An arginine sits in a loop just past a helix of the target, a BrnT family toxin, and the nanobody designed against it meets that residue with hydrogen bonds, packing and a salt bridge. All structures here are models, and all effects on binding are computed estimates that no experiment has tested.

Target sequence: MNDYEWDESKRLSNVAKHRIDFAAVNEFEWETAHAEESDRYGEIRYAATGYIGSRLHRVIYTIRGDRKRIISIRKASPREMREYAQA

Starting nanobody sequence: QVQLVESGGGLVQAGGSLRLSCAASGSISSLFLVGWYRQAPGKQRELVAVIASSGSTGYADSVEGRSTISSDNAKNTVYLQLSSLKPEDTAVYYCNAFKFSGYYVEDEYEYWGQGTQVTVSS

Co-folded model of the target and the binder:
């Protein structure tokens, strides 16, 4: 089961910064998303580019057990959209 | 319609504190969030802190531990307490009220104040 979790304070700061609620991740299209990983101070973080509705978004998350812990969501940059189209 | 007016800015020495106020001159529903942002000369506007009507708060990583956002609903006012101020905190500080439609903020329901200058001298 792929459930999501997040800190409420991070959800509010993401809304204030990027104008999107973390709850939007429930509409994220994982099956067509392109994800990459990085090791950040011993913690693996993932960055996925994929659709919410008709618009590409960038979701940053970690894996905690069988849940995705959401760190940020924003609309994809022009560079990220080009990379998505080329893959 | 909502109008937001910031106050409480000024000149302060490094290490000092200021409390900024954002007074709303209109009805703000329980669906609005209020955020404080700042913009230093030549830089992009950045988030400082945000508060929801529930009282839940969020803070930008860059200001962790040196600011506190709070609200007084009876006065329709949101406060930003800044402490341990550094010259790098010099900026115009803006408040912003907004609400969602679905998962996104709607431009029609977003209001900005005109800003208050904070200048921190060394």
């Amino acid at each position: 089961m792929n459930d999501y979790e997040w800190d409420e304070s991070k959800r509010l700061s993401n809304v204030a910064k990027h104008r999107i609620d973390f709850a939007a991740v429930n509409e994220f299209e994982w099956e067509t998303a392109h994800a990459e990983e990085s090791d950040r101070y011993g913690e693996i973080r993932y960055a996925a580019t994929g659709y919410i509705g008709s618009r590409l978004h960038r979701v940053i998350y970690t894996i905690r057990g069988d849940r995705k812990r959401i760190i940020s969501i924003r609309k994809a940059s022009p560079r990220e959209m080009r990379e998505y189209a080329q893959a | 319609q909502v109008q937001l007016v910031e106050s409480g800015g000024g000149l302060v020495q490094a290490g000092g504190s200021l409390r900024l106020s954002c007074a709303a001159s209109g009805s703000i529903s329980s669906l609005f969030l209020v955020g404080w942002y700042r913009q230093a000369p030549g830089k992009q506007r950045e988030l400082v802190a945000v508060i929801a009507s529930s009282g839940s708060t969020g803070y930008a990583d860059s200001v962790e531990g040196r600011s506190t956002i709070s609200s007084d609903n009876a006065k329709n006012t949101v406060y930003l307490q800044l402490s341990s101020l550094k010259p790098e905190d010099t900026a115009v500080y803006y408040c912003n009220a907004f609400k969602f439609s679905g998962y996104y903020v709607e431009d029609e329901y977003e209001y900005w104040g005109q800003g208050t200058q904070v200048t921190v001298s060394s």

Numbering is sequential along each chain and follows no antibody scheme. The arginine is target Arg19, engaged by the binder's framework Tyr37 and by Asn96, Val105 and Glu110 of CDR3, the third binding loop. On one side, the target helix presents Leu12, Val15 and Ala16. On the other, binder Tyr103 and Tyr104 reach target Ile20, Asp21 and residues beyond. Each candidate is made from, and compared with, the best design so far, called the template.

The first candidate changes Val50 to Ile and Tyr104 to Trp, and is predicted to be a far worse binder than the template. In CDR2, Ile50 rests on target Leu12 and Ala16 as valine does. Trp104 keeps target Ile20 and adds target Ile52, but gives up tyrosine's hydrogen bond to target His57. That loss is a plausible cause, although the two substitutions cannot be separated.

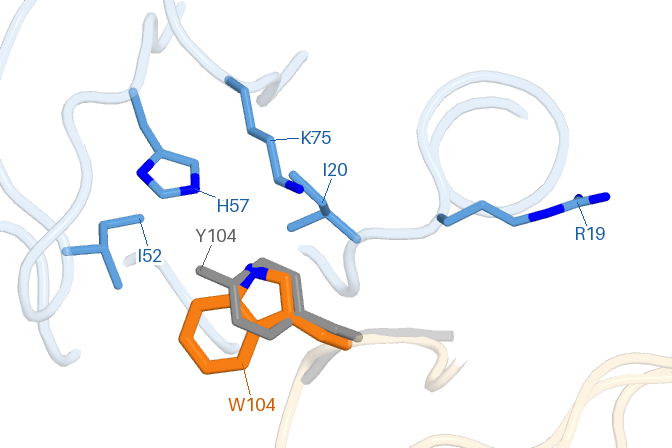
Tyr104 to Trp, with the old side chain gray, the new one orange, and target residues including Ile20, Ile52 and His57 blue. In every panel, a dashed line is a polar contact in that particular model; the text follows the consensus of the predictions, so the two can differ.

With Tyr103 changed to His, the binder's hold is expected to stay about the same, and the template is kept. Histidine preserves the backbone hydrogen bond to target Asp21 and lies against target Ala23 and Ala24, while packing against target Glu27 becomes a hydrogen bond. The smaller ring appears to be a fair exchange.

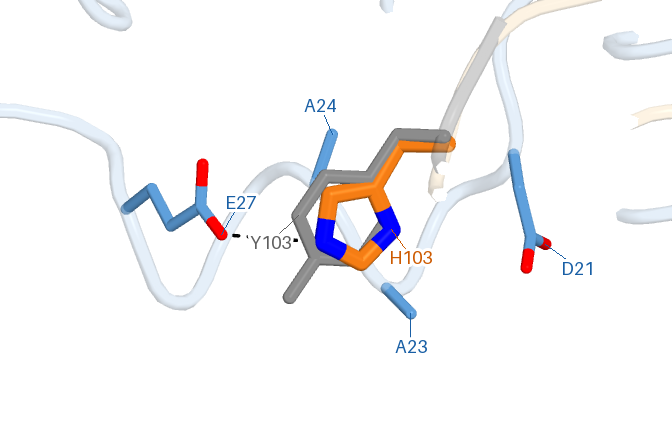
Tyr103 to His, beside target Asp21, Ala23, Ala24 and Glu27.

The pair Phe98 to Met and Phe100 to Lys outperforms the template in predicted binding. Position 98 keeps target Ala16 and trades target Val15 for Arg19. Lys100 also leaves Val15 and forms a salt bridge with target Asp21, though it sits near the like charge of target Arg11. Binder Phe32 and Leu33 now cover Val15, while binder Tyr37 and Asn96 lose their hydrogen bonds to Arg19. Neither substitution can take sole credit, and both enter the new template.

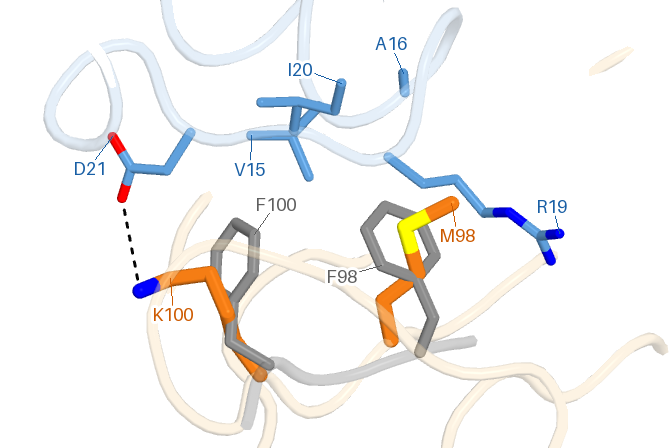
Phe98 to Met and Phe100 to Lys, with target Val15, Ala16, Arg19 and Asp21.

For Ser56 to Arg, the calculations indicate a roughly neutral effect on complex formation. The CDR2 serine only grazes target Glu8 and Leu12, whereas arginine lies against both. The cost of ordering a long, flexible side chain may cancel the added contact, and Ser56 stays.

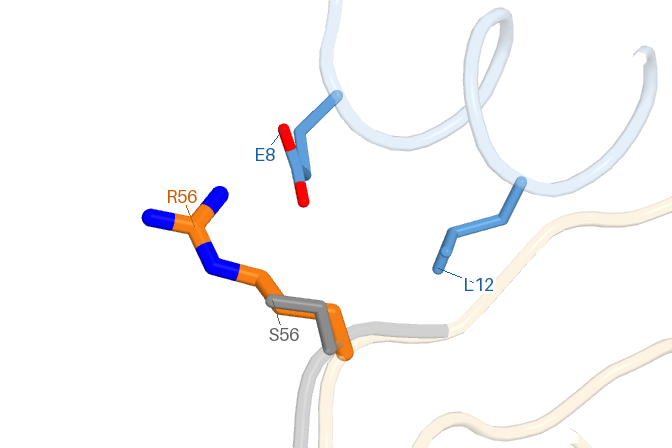
Ser56 to Arg, next to target Glu8 and Leu12.

With Leu33 to Val and Asp107 to Ser, predicted affinity holds about steady. In CDR1, Leu33 covers target Leu12, Val15 and Ala16, but the shorter valine hardly reaches the first two. Ser107 drops aspartate's salt bridge to target Arg19. Binder Tyr37 regains its bond to Arg19 and Val50 returns to Ala16, which may compensate. The template is unchanged.

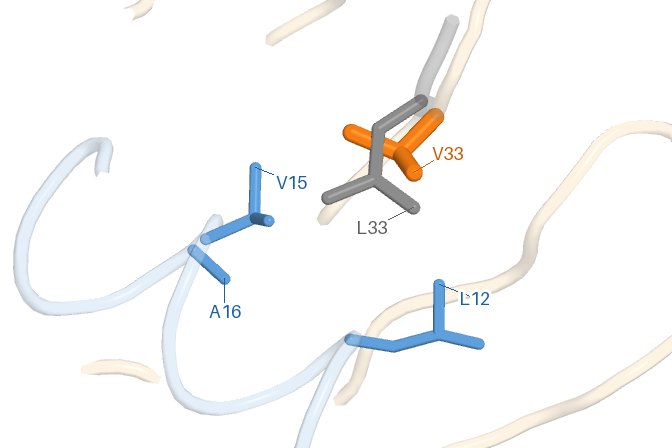
Leu33 to Val, facing target Leu12, Val15 and Ala16.

The candidate carrying Tyr103 to Phe and Tyr104 to Arg is modelled as a worse binder than the template. Phe103 makes the same contacts as tyrosine. Arg104 retains both the packing against target Ile20 and the hydrogen bond to target His57, but brings a positive charge close to target Lys75. Repulsion is the likeliest reading, so the hydrogen bond alone may not suffice.

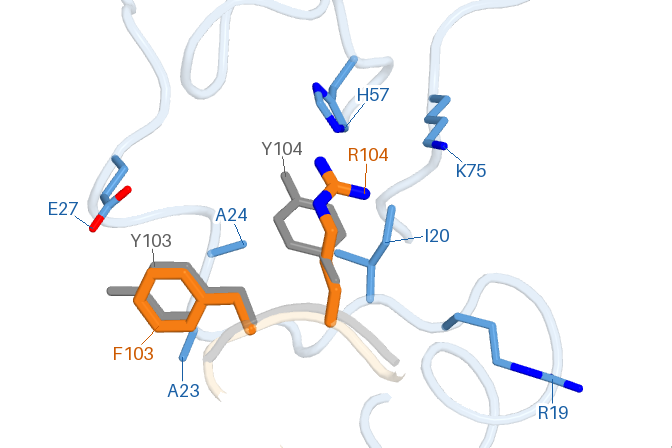
Tyr103 to Phe and Tyr104 to Arg, with target Ile20, Glu27, His57 and Lys75.

Given Ser56 to Thr and Lys100 to Gln, the binder's grip is expected to remain much as it is. Thr56 settles against target Glu8 and Leu12, and binder Thr57 gains a backbone hydrogen bond to target Ser9. Gln100 makes no lasting contact, shedding both the attraction to target Asp21 and the repulsion from target Arg11. Gains and losses seem to balance, and neither substitution is kept.

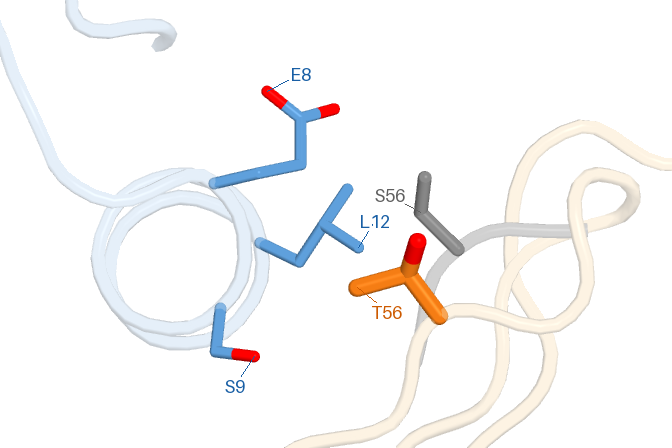
Ser56 to Thr, near target Glu8, Ser9 and Leu12.

Together, Tyr103 to Arg and Tyr104 to Phe underperform the template in the predictions. Arg103 gains a salt bridge with target Glu27. Phe104 touches target Ile20 and Ile52, but has no hydroxyl to offer target His57, and binder Leu33 and Met98 slip off target Ala16. The new charge pair apparently fails to repay these losses.

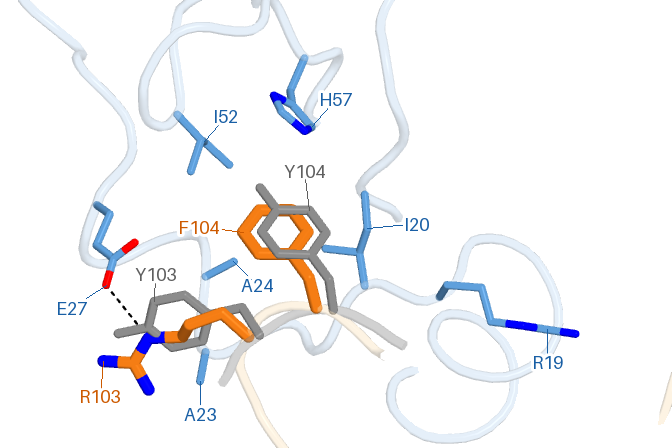
Tyr103 to Arg and Tyr104 to Phe, with target Ile20, Glu27, Ile52 and His57.

Met98 to Leu with Tyr103 to Ile is computed to disfavor complex formation strongly. Leu98 keeps target Arg19 but loses Ala16, and Ile103 keeps the backbone bond and target Ala23 and Ala24 but falls short of Glu27. Binder Lys100 also loses its salt bridge to target Asp21. The branched side chains may seat CDR3 less well, though their shares of the damage are unknown.

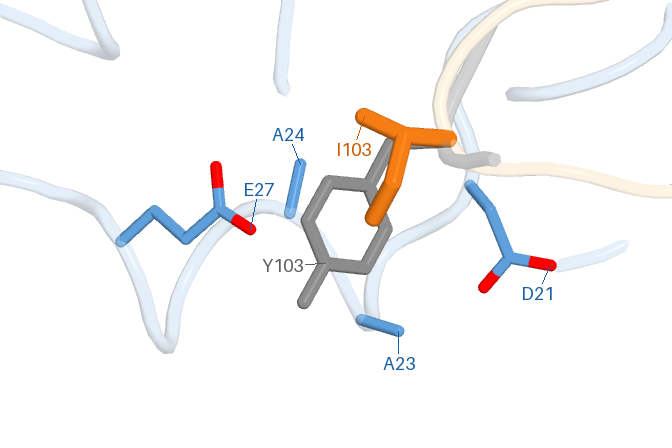
Tyr103 to Ile, beside target Asp21, Ala23, Ala24 and Glu27.

For Leu33 to Val with Tyr103 to Trp, predicted affinity declines sharply. Val33 again withdraws from the target helix, while Trp103 keeps all of tyrosine's partners. Because Val33 is tolerated in its earlier pairing, suspicion falls on the bulky tryptophan or on the combination. The contacts themselves do not explain so large a drop.

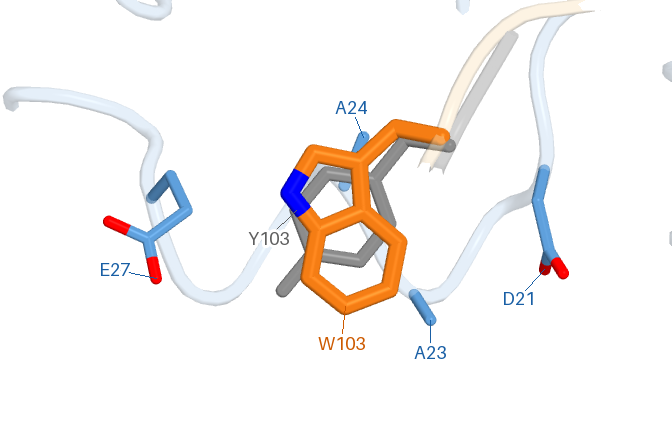
Tyr103 to Trp, beside target Asp21, Ala23, Ala24 and Glu27.

Changing Leu33 to Pro gives a predicted worse binder than the template. Proline touches target Val15 but abandons Leu12 and Ala16. Since valine can surrender similar packing without an overall penalty, the cause may lie in the backbone: proline restricts its angles and lacks an amide hydrogen, which could reshape CDR1.

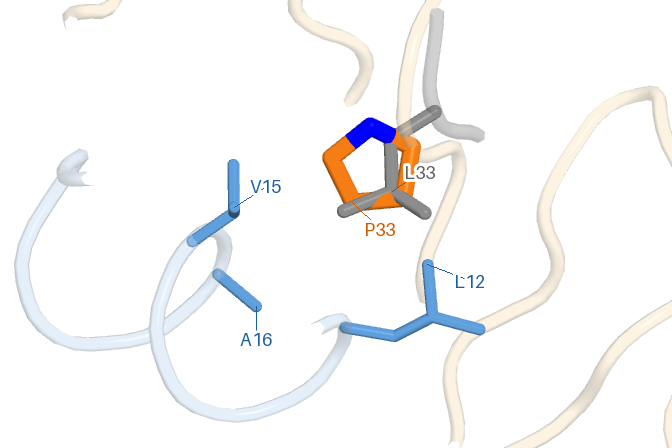
Leu33 to Pro, facing target Leu12, Val15 and Ala16.

When Ala52 to Ile accompanies Ser56 to Trp, the binder's hold is expected to loosen. Binder Ile52 meets target Leu12 as alanine does, and Trp56 leans on target Glu8, which serine only brushes. However, binder Leu33 loses target Leu12, Val15 and Ala16. Extra bulk in CDR2 may shift the binder and lift CDR1 off this hydrophobic patch.

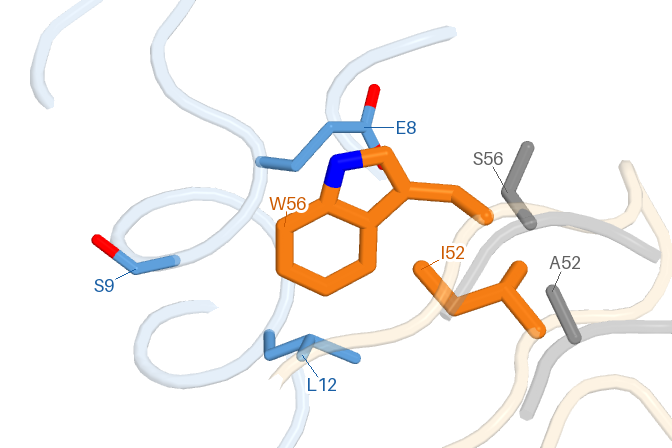
Ala52 to Ile and Ser56 to Trp, with the old binder laid onto the new pose, near target Glu8, Ser9 and Leu12.

The combination of Lys100 to Gly and Tyr103 to Gln falls far behind the template in modelled binding. Gly100 has no side chain to pair with target Asp21. Gln103 retains the backbone bond and target Ala24, but lets go of Ala23 and Glu27. Thinner packing and a more flexible loop could both contribute.

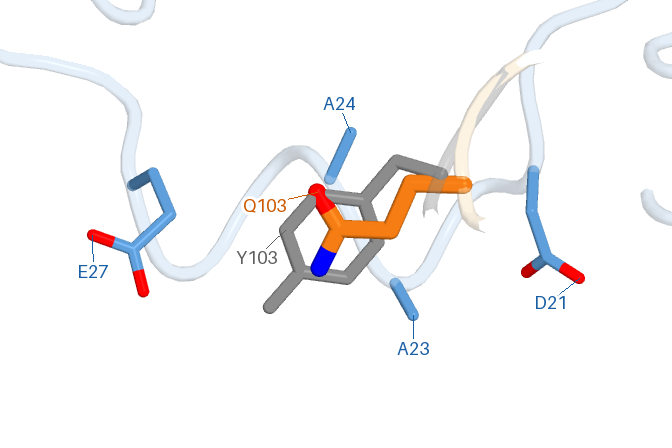
Tyr103 to Gln, beside target Asp21, Ala23, Ala24 and Glu27.

Phe32 to Asn with Leu33 to Phe is calculated to be about neutral toward complex formation. Asn32 gives up the ring's contacts with target Arg11 and Val15, while Phe33 covers target Leu12 and Val15 but not Ala16. Binder Tyr37 recovers target Arg19, Val50 reaches Ala16 and Ser56 reaches Glu8, perhaps making up the difference. The template stands.

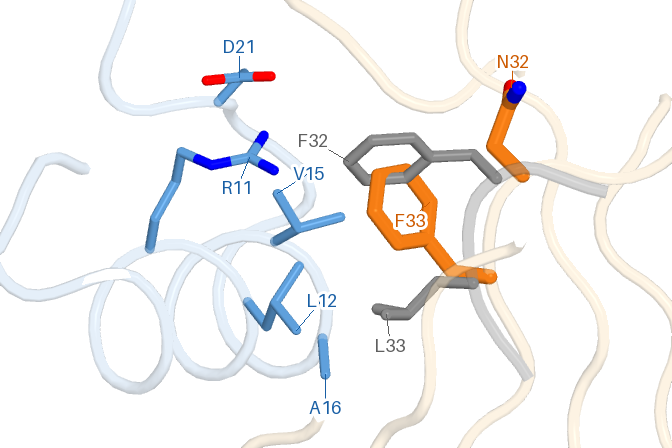
Phe32 to Asn and Leu33 to Phe, with target Arg11, Leu12, Val15 and Ala16.

For Ser101 to Val with Glu110 to Asp, predicted affinity improves. Position 101 has no persistent target contact either way, and Asp110 keeps glutamate's salt bridge to target Arg19. Binder Tyr37 regains its bond to Arg19, but that also happens in candidates that do not improve, so the contacts leave the gain unexplained. The shorter acid might position the arginine better, or valine might stiffen the loop. Both substitutions join the template.

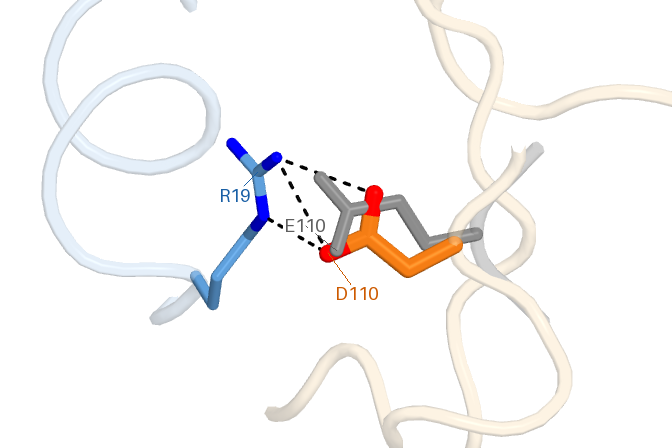
Glu110 to Asp, opposite target Arg19.

The candidate with Lys100 to Leu is predicted to be a better binder than this template. Leucine forfeits the salt bridge but still lies against target Asp21, adds target Val15 and removes the positive charge near target Arg11. Binder Asn96 also recovers its hydrogen bond to target Arg19. Glutamine removes the charge too, without a gain in its pairing, so hydrophobic fit probably matters here. Leu100 is carried forward.

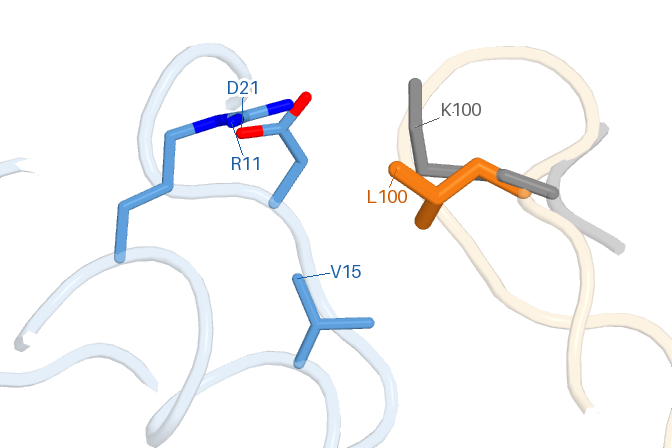
Lys100 to Leu, among target Arg11, Val15 and Asp21.

With Tyr104 to Trp and Val105 to Gln, the binder's grip is expected to loosen greatly. Gln105 preserves valine's backbone bond and packing with target Arg19. Trp104 again gains target Ile52 and loses the hydrogen bond to target His57. Two large setbacks with different partners now implicate Trp104, although it is not tested alone.

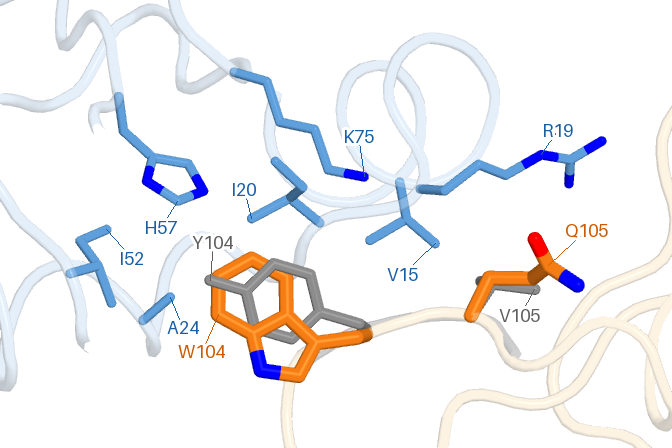
Tyr104 to Trp and Val105 to Gln, with target Arg19, Ile20, Ile52 and His57.

Leu100 to Phe, which restores the starting residue, underperforms the template in predicted binding. The ring touches target Val15 and Asp21 just as leucine does, but binder Met98 loses target Val15 and Ala16, and binder Val50 loses Ala16. Although CDR1 gains some contact, the larger, stiffer side chain seems to disturb nearby packing. Leu100 stays.

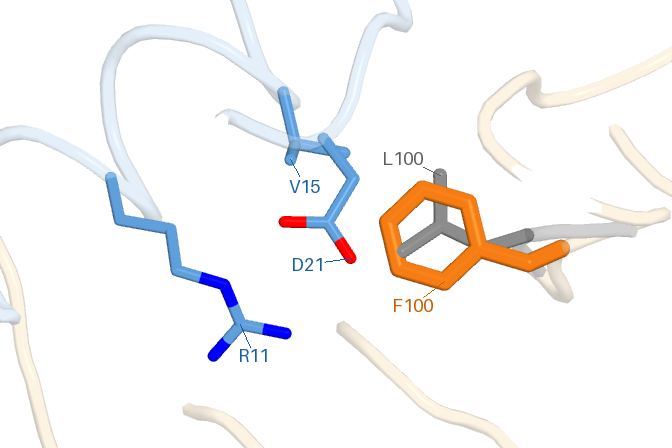
Leu100 to Phe, among target Arg11, Val15 and Asp21.

The best design overall carries Phe98 to Met, Phe100 to Leu, Ser101 to Val and Glu110 to Asp, all in CDR3. It is predicted to bind far better than the starting nanobody, and its interface is modelled with confidence.

Final nanobody sequence: QVQLVESGGGLVQAGGSLRLSCAASGSISSLFLVGWYRQAPGKQRELVAVIASSGSTGYADSVEGRSTISSDNAKNTVYLQLSSLKPEDTAVYYCNAMKLVGYYVEDEYDYWGQGTQVTVSS

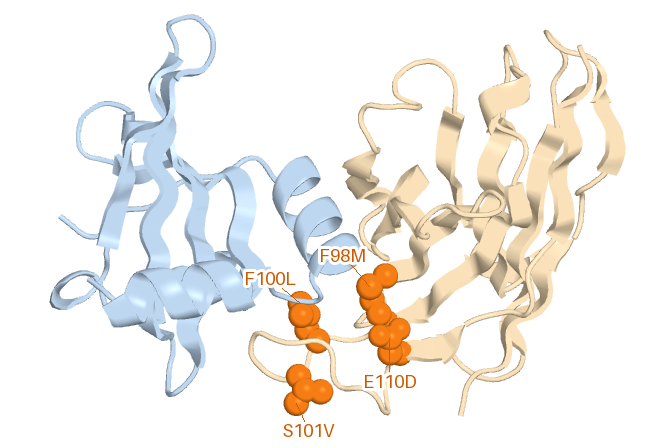
The whole final complex, with the target pale blue, the binder pale orange and the side chains that differ from the start as orange spheres.

The predictions favor a binder that surrounds target Arg19, with a short acid at position 110, hydrogen bonds from Tyr37 and Asn96, and the backbone of position 105. Against the target's Leu12, Val15 and Ala16, they favor moderately sized hydrophobic side chains, as in binder Leu33, Val50, Met98 and especially Leu100, which beats both lysine and phenylalanine directly. Val101 comes paired with Asp110, so their separate worth is unknown.

Binder position 103 bonds to target Asp21 through its backbone and does best with a modest ring, tyrosine or histidine. Position 104 does best with tyrosine, which covers target Ile20 and bonds to target His57 without bringing charge toward target Lys75. The predictions argue against proline at binder position 33 and, on the weaker evidence of paired substitutions, against added bulk at both 52 and 56, tryptophan, isoleucine or glutamine at 103, and tryptophan, phenylalanine or arginine at 104.